Designing a nanobody against ribonuclease VapC

The target is the bacterial ribonuclease VapC.

Target sequence: MFLVDTNVVSELIRPRPHLPVVRRLLSIDPALLFASEITRYELRFGAAIHPRSQDIWSRVESEILPLPTWLPVDEDVSLATADLCALLRKSGKPIEMPDALLAATARVHDLVLVTRNVRHFQNVPALAVENWFSGE

Starting nanobody, numbered sequentially along its chain: EVQLVESGGGQVETGGSLRLSCQASGSTSNIVIMAWFRQRPGKEREFVATISFINDKITYGSSVKGRFTISRDNAKSTVYLQMNSLKPEDTAVYYCYAHAKGRKSWGQGTQVTVSS

Predicted starting complex, target first:
């Protein structure tokens, strides 16, 4: 079961997509694919600042939003995010809060995080991470 | 922990209907999705339908879309699969599945047999 980030799902609407990533996204059973509401925020924000915002958002709505189960930033995720941020700060290896939200969501739900930015998560304990852009 | 019990399986003729039920019990407040999978003879387990407990979004497998309907009882953590226009290729063991915040639960399965 997978939690996909903004960069991974954005391939579905890129002009020149990474085809292996797109094929893998579309091949996963709908019950096994998840995304965080922070990813929905990032998709909406990216479209809203674009000169062609309505066109971009229309493609997001048709190609991305229907695909995963969207996981809320609820109490369990919020508390886990704060604890993760505190842990990594105390160890001298701080994490940015959006990355911490994503990591905490994956840990709370026991999901494999799929991201291009694997090194952002290298110090997060008990987190499985995959990069579908580099193969395996 | 979530326990899942399927019921409603049985034998029916081609073109007939069956309704499967799946009752979830235990720590049901954390359920995110419930789904139906099936395993046809000699095949791998395949996705049938899912319903989100977050927003009631429904998705169907392509082989059952238009013939099967998933629903849930708001009061009972129970999910139903209404199976219409049944075909011999729908013969399988049907499994209920739940994802509940890091807990993956499977039912024992219920046999559906569609005779010609």
């Amino acid at each position: 079961m997978f939690l996909v980030d903004t960069n991974v799902v954005s391939e579905l609407i890129r002009p020149r997509p990474h085809l292996p990533v797109v094929r893998r996204l579309l091949s996963i059973d709908p019950a096994l694919l998840f995304a965080s509401e922070i990813t929905r925020y990032e998709l909406r924000f990216g479209a809203a600042i674009h000169p062609r915002s309505q066109d971009i958002w229309s493609r997001v709505e048709s190609e991305i939003l229907p695909l995963p189960t969207w996981l809320p930033v609820d109490e369990d995720v919020s508390l886990a995010t704060a604890d993760l941020c505190a842990l990594l700060r105390k160890s001298g290896k701080p994490i940015e809060m959006p990355d911490a939200l994503l990591a905490a969501t994956a840990r709370v739900h026991d999901l494999v995080l799929v991201t291009r930015n694997v090194r952002h998560f290298q110090n997060v304990p008990a987190l499985a991470v995959e990069n579908w852009f580099s193969g395996e | 922990e979530v326990q899942l019990v399927e019921s409603g399986g049985g034998q029916v003729e081609t073109g007939g209907s069956l309704r499967l039920s799946c009752q979830a019990s235990g720590s049901t407040s954390n359920i995110v999705i419930m789904a139906w999978f099936r395993q046809r003879p000699g095949k791998e387990r395949e996705f049938v339908a899912t319903i989100s407990f977050i927003n009631d979004k429904i998705t169907y497998g392509s082989s059952v879309k238009g013939r099967f309907t998933i629903s849930r009882d708001n009061a009972k953590s129970t999910v139903y699969l209404q199976m219409n226009s049944l075909k011999p290729e729908d013969t399988a063991v049907y499994y209920c599945y739940a994802h509940a915040k890091g807990r993956k639960s499977w039912g024992q399965g219920t046999q559906v047999t569609v005779s010609s």

All structures and binding outcomes here are computed predictions, and none comes from an experiment.

1. What does V to A at position 32, in the binder's CDR1, do to the starting design? Result: The variant is a far poorer predicted binder. V32 lies at the edge of contact with target F34, T69, L71 and H109, and with alanine no reliable complex emerges. Valine's branched side chain may fill space that a methyl group cannot. The starting sequence remains the working design.

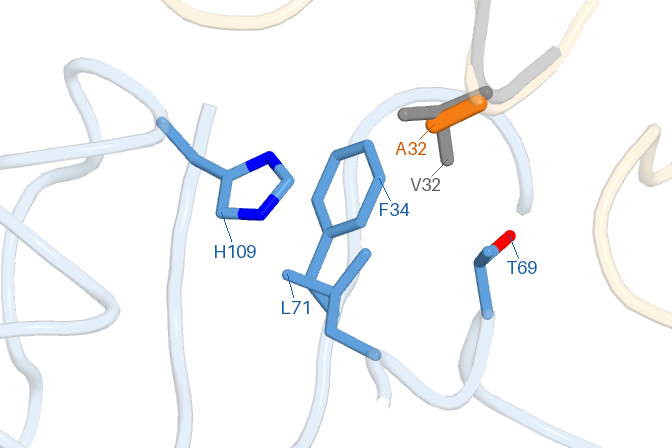
V to A at position 32 near target F34, T69, L71 and H109, with the old side chain gray, the new one orange and target residues blue. The close-ups each come from a single predicted structure, whose polar contacts are dashed; the description keeps to bonds found in a majority of the models.

2. How does S to N at position 52, in CDR2, fare? Result: This replacement is predicted to weaken binding greatly and is dropped. Serine and asparagine both only graze target T69, so the contacts do not explain the loss.

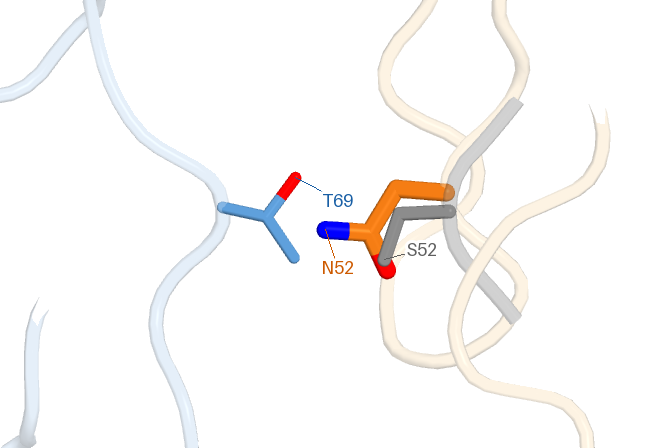
S to N at position 52 beside target T69.

3. What follows from T to S at position 50 in CDR2, with H to Q at 99 and K to L at 101 in CDR3? Result: The variant is predicted to bind much worse and is discarded. In the working design, T50 brushes target P30 and A31. Binder H99 rests against target M1, F34 and H109 and hydrogen-bonds to H109, while K101 forms salt bridges with target D74 and D76. The variant has no dependable binding position. Losing the ring and the positive charge could both matter, but their effects cannot be separated here.

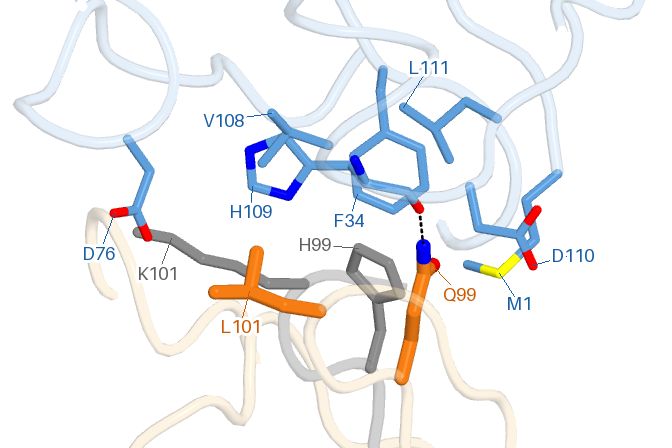
H to Q at position 99 and K to L at 101, with target M1, F34, D76 and H109.

4. What is the effect of K to F at position 57, in CDR2? Result: Predicted binding is about the same. K57 lies against target P66 and hydrogen-bonds to its backbone. Phenylalanine keeps the packing but cannot make that bond, which suggests that the bond is dispensable or that the ring compensates. The working design keeps lysine.

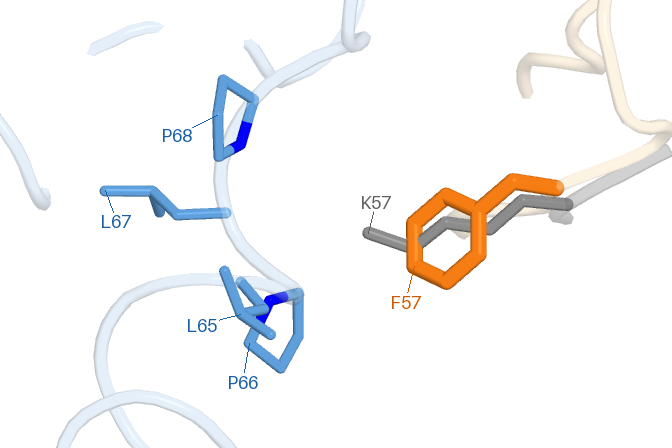
K to F at position 57 beside target L65, P66, L67 and P68.

5. How does the design respond to A to G at position 35, in CDR1? Result: The modelled interface deteriorates sharply, so alanine stays. A35 makes only glancing contact with target A31, yet the glycine variant cannot be placed with confidence. Removing the methyl group may leave a gap or loosen the binder's backbone.

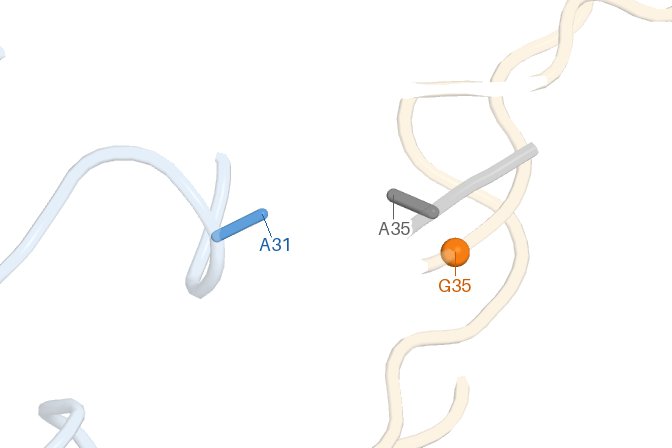
A to G at position 35 near target A31.

6. What does G to P at position 102, in CDR3, bring? Result: The variant is a better predicted binder and becomes the working design. Both residues only skim target V108, H109 and D110. Elsewhere, binder F37 gains packing against target D29, and binder H99 loses it against target M1. Proline restricts the backbone, so the benefit may come from steadying CDR3.

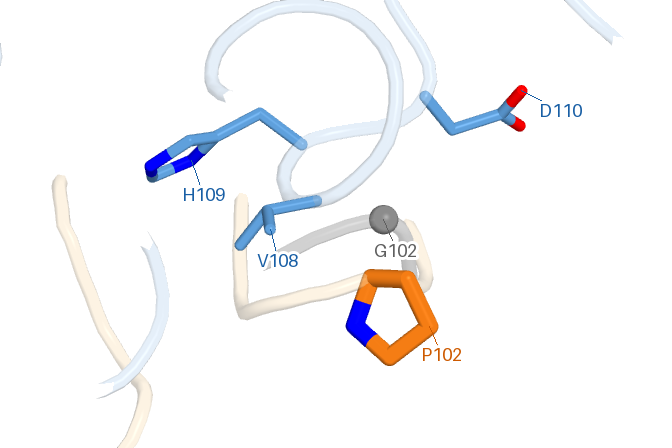
G to P at position 102 near target V108, H109 and D110.

7. What happens with I to P at position 54, in CDR2? Result: Binding is predicted to weaken greatly, and isoleucine stays. I54 sits lightly against target T69, W70, L71 and P72, whereas the proline variant finds no convincing fit. Proline has less hydrophobic reach and no backbone NH, and its ring may force an unsuitable turn in this loop.

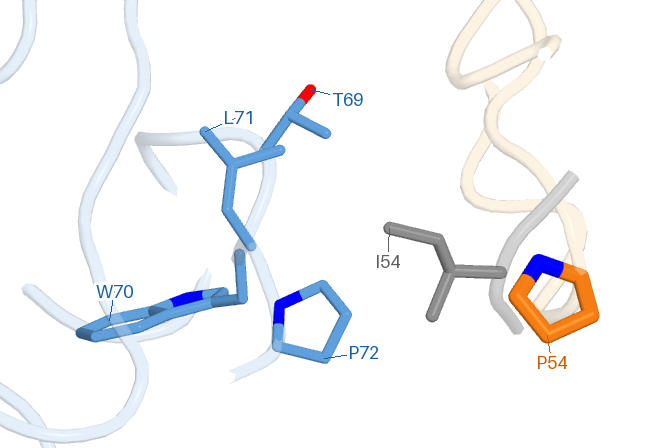
I to P at position 54 beside target T69, W70, L71 and P72.

8. How does I to Q at position 54 fare alongside Y to F at 97 and P to H at 102, both in CDR3? Result: The variant is predicted to bind worse and is not kept. Q54 still grazes target W70 and P72 but draws away from T69 and L71. F97 lies against target M1, as tyrosine does. H102 adds packing and backbone hydrogen bonds with target V108, and binder H99 regains M1. Added contacts thus need not improve a design. A polar residue at 54 or the loss of proline's rigidity might outweigh them, though neither is tested alone.

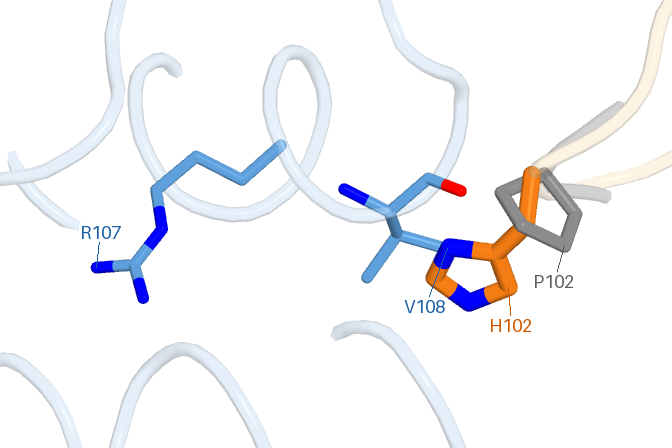
P to H at position 102 with target R107 and V108.

9. What comes of K to R at position 104, in CDR3? Result: The replacement is predicted to strengthen binding and enters the working design. K104 already lies against target M1, hydrogen-bonds to the backbone of H109 and D110, and forms a salt bridge with D110. Arginine preserves all this and also packs against D110. Its broad, flat guanidinium group probably covers this acidic site better.

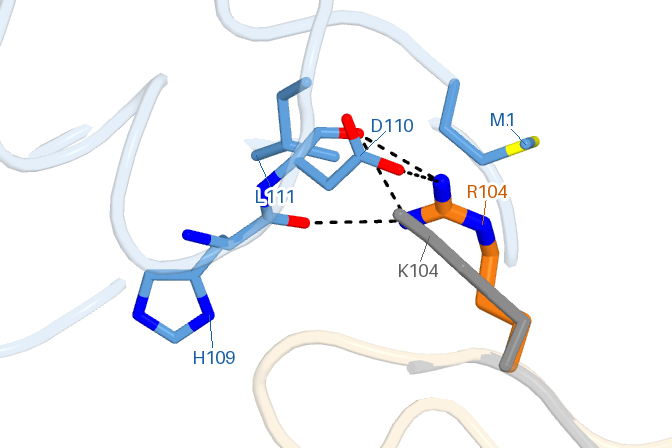
K to R at position 104 with target M1, H109, D110 and L111.

10. What is the effect of N to R at position 30 in CDR1, with N to D at 55 and I to K at 58 in CDR2? Result: The modelled interface improves, and all three replacements join the working design. None of the original residues touches the target consistently, nor do D55 and K58. R30, however, forms a salt bridge with target D76, which also pairs with binder K101. Binder T50 gains packing on target P30, while packing is lost between binder I33 and target A31, binder K57 and target P66, and binder K101 and target V108. The new salt bridge is a plausible cause of the gain, but no variant isolates it.

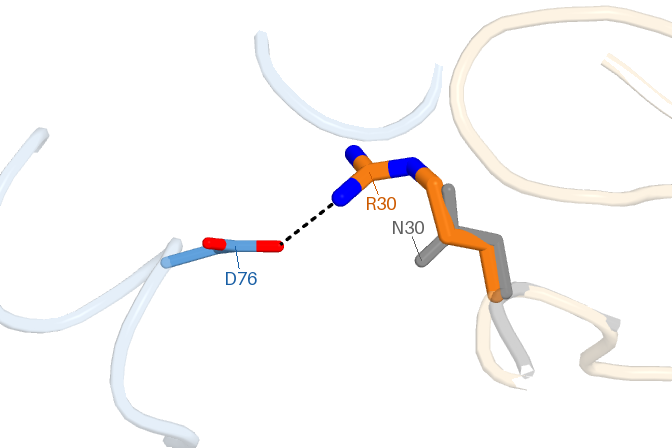
N to R at position 30 beside target D76.

11. What follows from I to V at position 54, Y to D at 97 and R to A at 104? Result: This is a much poorer predicted binder, with no trustworthy bound arrangement, and it is set aside. In the working design, I54 now packs against target L71 and P72, Y97 brushes target M1 and L32, and R104 grips target D110. Valine shortens the first side chain, aspartate puts a charge near nonpolar residues, and alanine cannot form a salt bridge. Any of these could contribute.

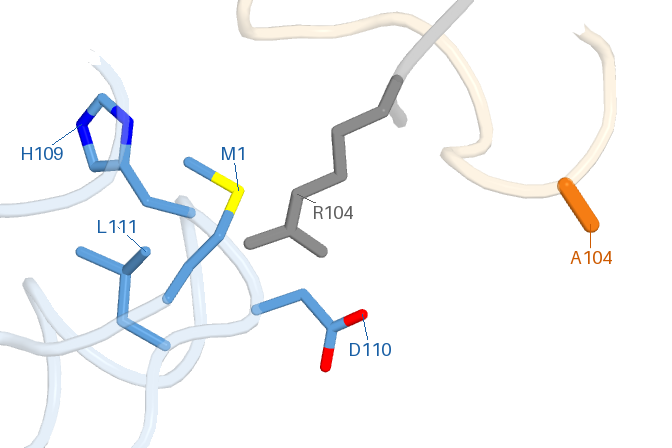
R to A at position 104, overlaid on the working design's pose, with target M1, H109, D110 and L111.

12. How does I to Y at position 33, in CDR1, fare? Result: The variant is predicted to bind far worse, so isoleucine stays. I33 rests on target T69, and with tyrosine the complex is no longer well defined. The large aromatic ring may not fit the space available.

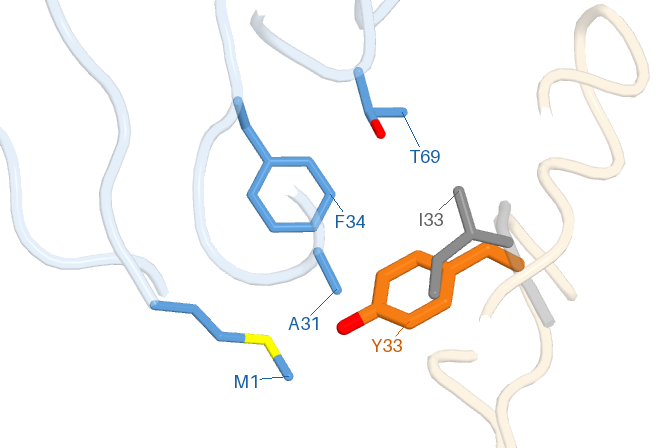
I to Y at position 33 among target M1, A31, F34 and T69.

13. What happens with Y to M at position 97, K to N at 101 and R to K at 104? Result: The modelled interface deteriorates badly, leaving no credible binding position, and the variant is dropped. Methionine removes the ring near target M1 and L32, and asparagine removes the charge that pairs with target D74 and D76. Lysine at 104 bridges to target D110 in earlier designs, so suspicion falls more on the other two replacements, though neither is isolated.

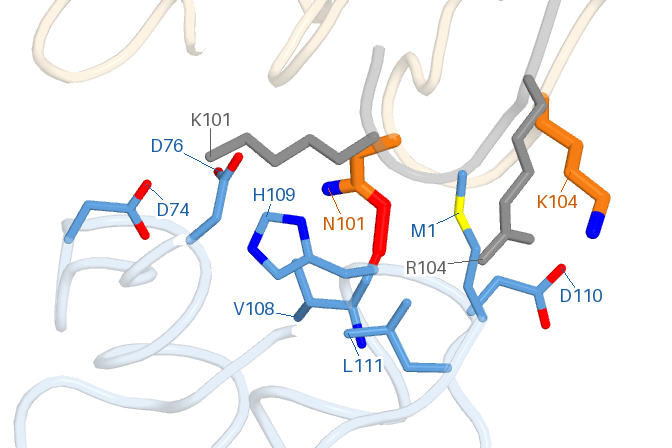
K to N at position 101 and R to K at 104, with target M1, D74, D76, H109 and D110.

14. What does I to V at position 33 do? Result: Predicted binding is essentially unchanged, and the working design keeps isoleucine. Valine retains the contact with target T69 and adds F34. Binder F37 and Y97 gain packing on target D29 and L32 respectively, while binder F47 loses target A31. Taken with the tyrosine variant, this suggests room for a compact, branched side chain.

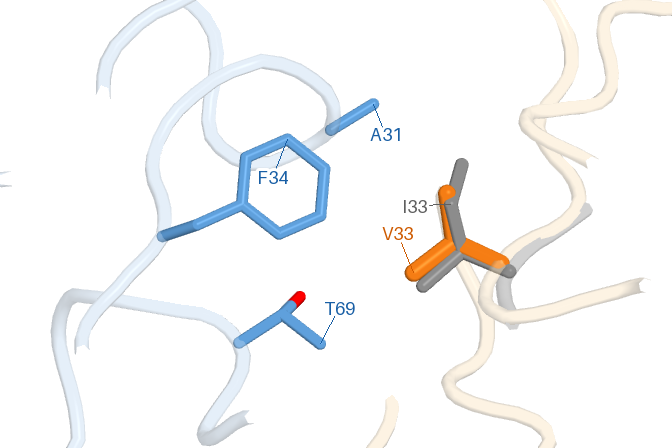
I to V at position 33 near target A31, F34 and T69.

15. How does the design respond to V to W at position 32? Result: Predicted binding is far weaker, and valine stays. Its light contacts with target F34, T69, L71 and H109 give way to an uncertain complex. Since alanine also does badly, this position seems sensitive to size in both directions.

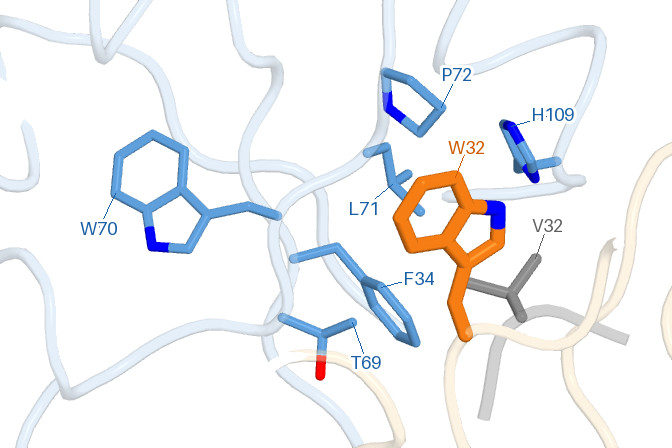
V to W at position 32 among target F34, T69, W70, L71, P72 and H109.

16. What comes of T to S at position 50 and T to L at 59, in CDR2, with Y to R at 97? Result: The variant is a far poorer predicted binder and is discarded. T50 packs against target P30 and A31, T59 against P30, and Y97 skims target M1 and L32. The variant has no reliable placement. Reshaping the surface around target P30 or adding charge near M1 could be responsible.

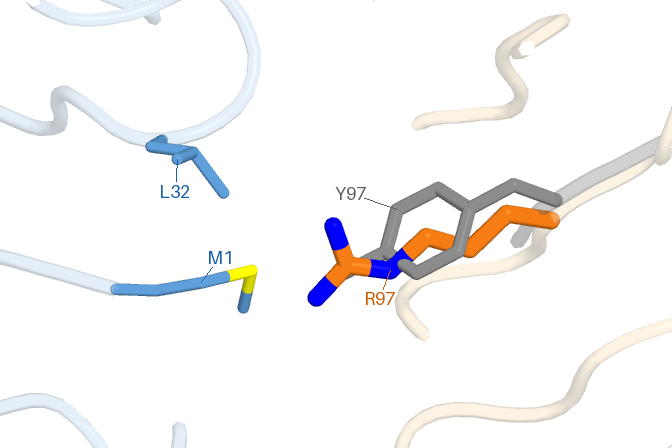
Y to R at position 97 near target M1 and L32.

17. What is the effect of K to E at position 101? Result: The replacement is predicted to weaken binding severely, so lysine stays. K101 forms salt bridges with target D74 and D76 and lies against H109, while the glutamate variant yields no convincing complex. A negative charge probably repels the aspartates. A need for positive charge here also fits the combinations containing leucine or asparagine.

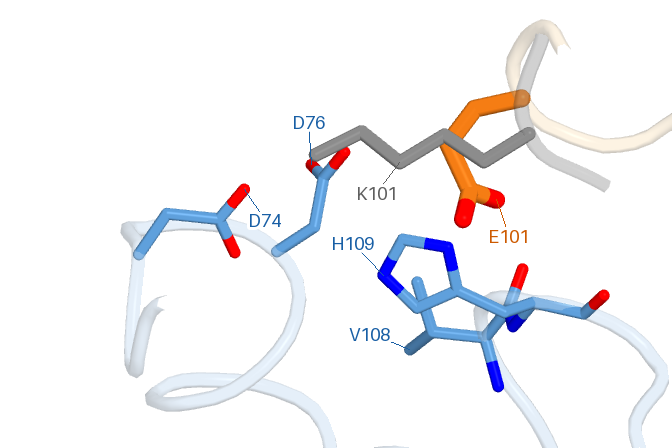
K to E at position 101, overlaid on the working design's pose, with target D74, D76, V108 and H109.

The best design overall is variant 10, which carries R30, D55, K58, P102 and R104. It is predicted to bind far better than the starting design, and its modelled interface is confident.

Final sequence: EVQLVESGGGQVETGGSLRLSCQASGSTSRIVIMAWFRQRPGKEREFVATISFIDDKKTYGSSVKGRFTISRDNAKSTVYLQMNSLKPEDTAVYYCYAHAKPRRSWGQGTQVTVSS

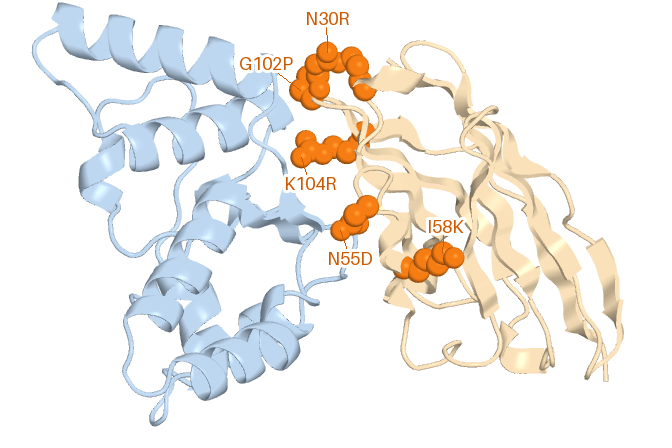
The final complex, with the target pale blue, the binder pale orange and side chains that differ from the start as orange spheres.

Against VapC, the predictions favor positive side chains facing the target's acidic loop residues: binder K101 at D74 and D76, R104 at D110, and, with less direct evidence, R30 at D76. They also favor proline over glycine at binder position 102. Binder H99 supplies a ring and a hydrogen bond at the target's M1, F34 and H109 patch.

The rest of the modelled interface depends largely on close packing. Binder F37, F47, T50 and T59 cover the target loop from D29 to A31. Isoleucine or valine at 33 meets target T69, and I54 meets target L71 and P72. At binder position 57, beside target P66, lysine and phenylalanine serve about equally.

The predictions argue against a negative charge at binder position 101, alanine or tryptophan at 32, tyrosine at 33, glycine at 35, asparagine at 52 and proline at 54. Keeping Y97 also looks prudent, although it is only ever replaced in combination. Even residues with little target contact, such as binder V32, A35 and S52, can matter greatly to predicted binding.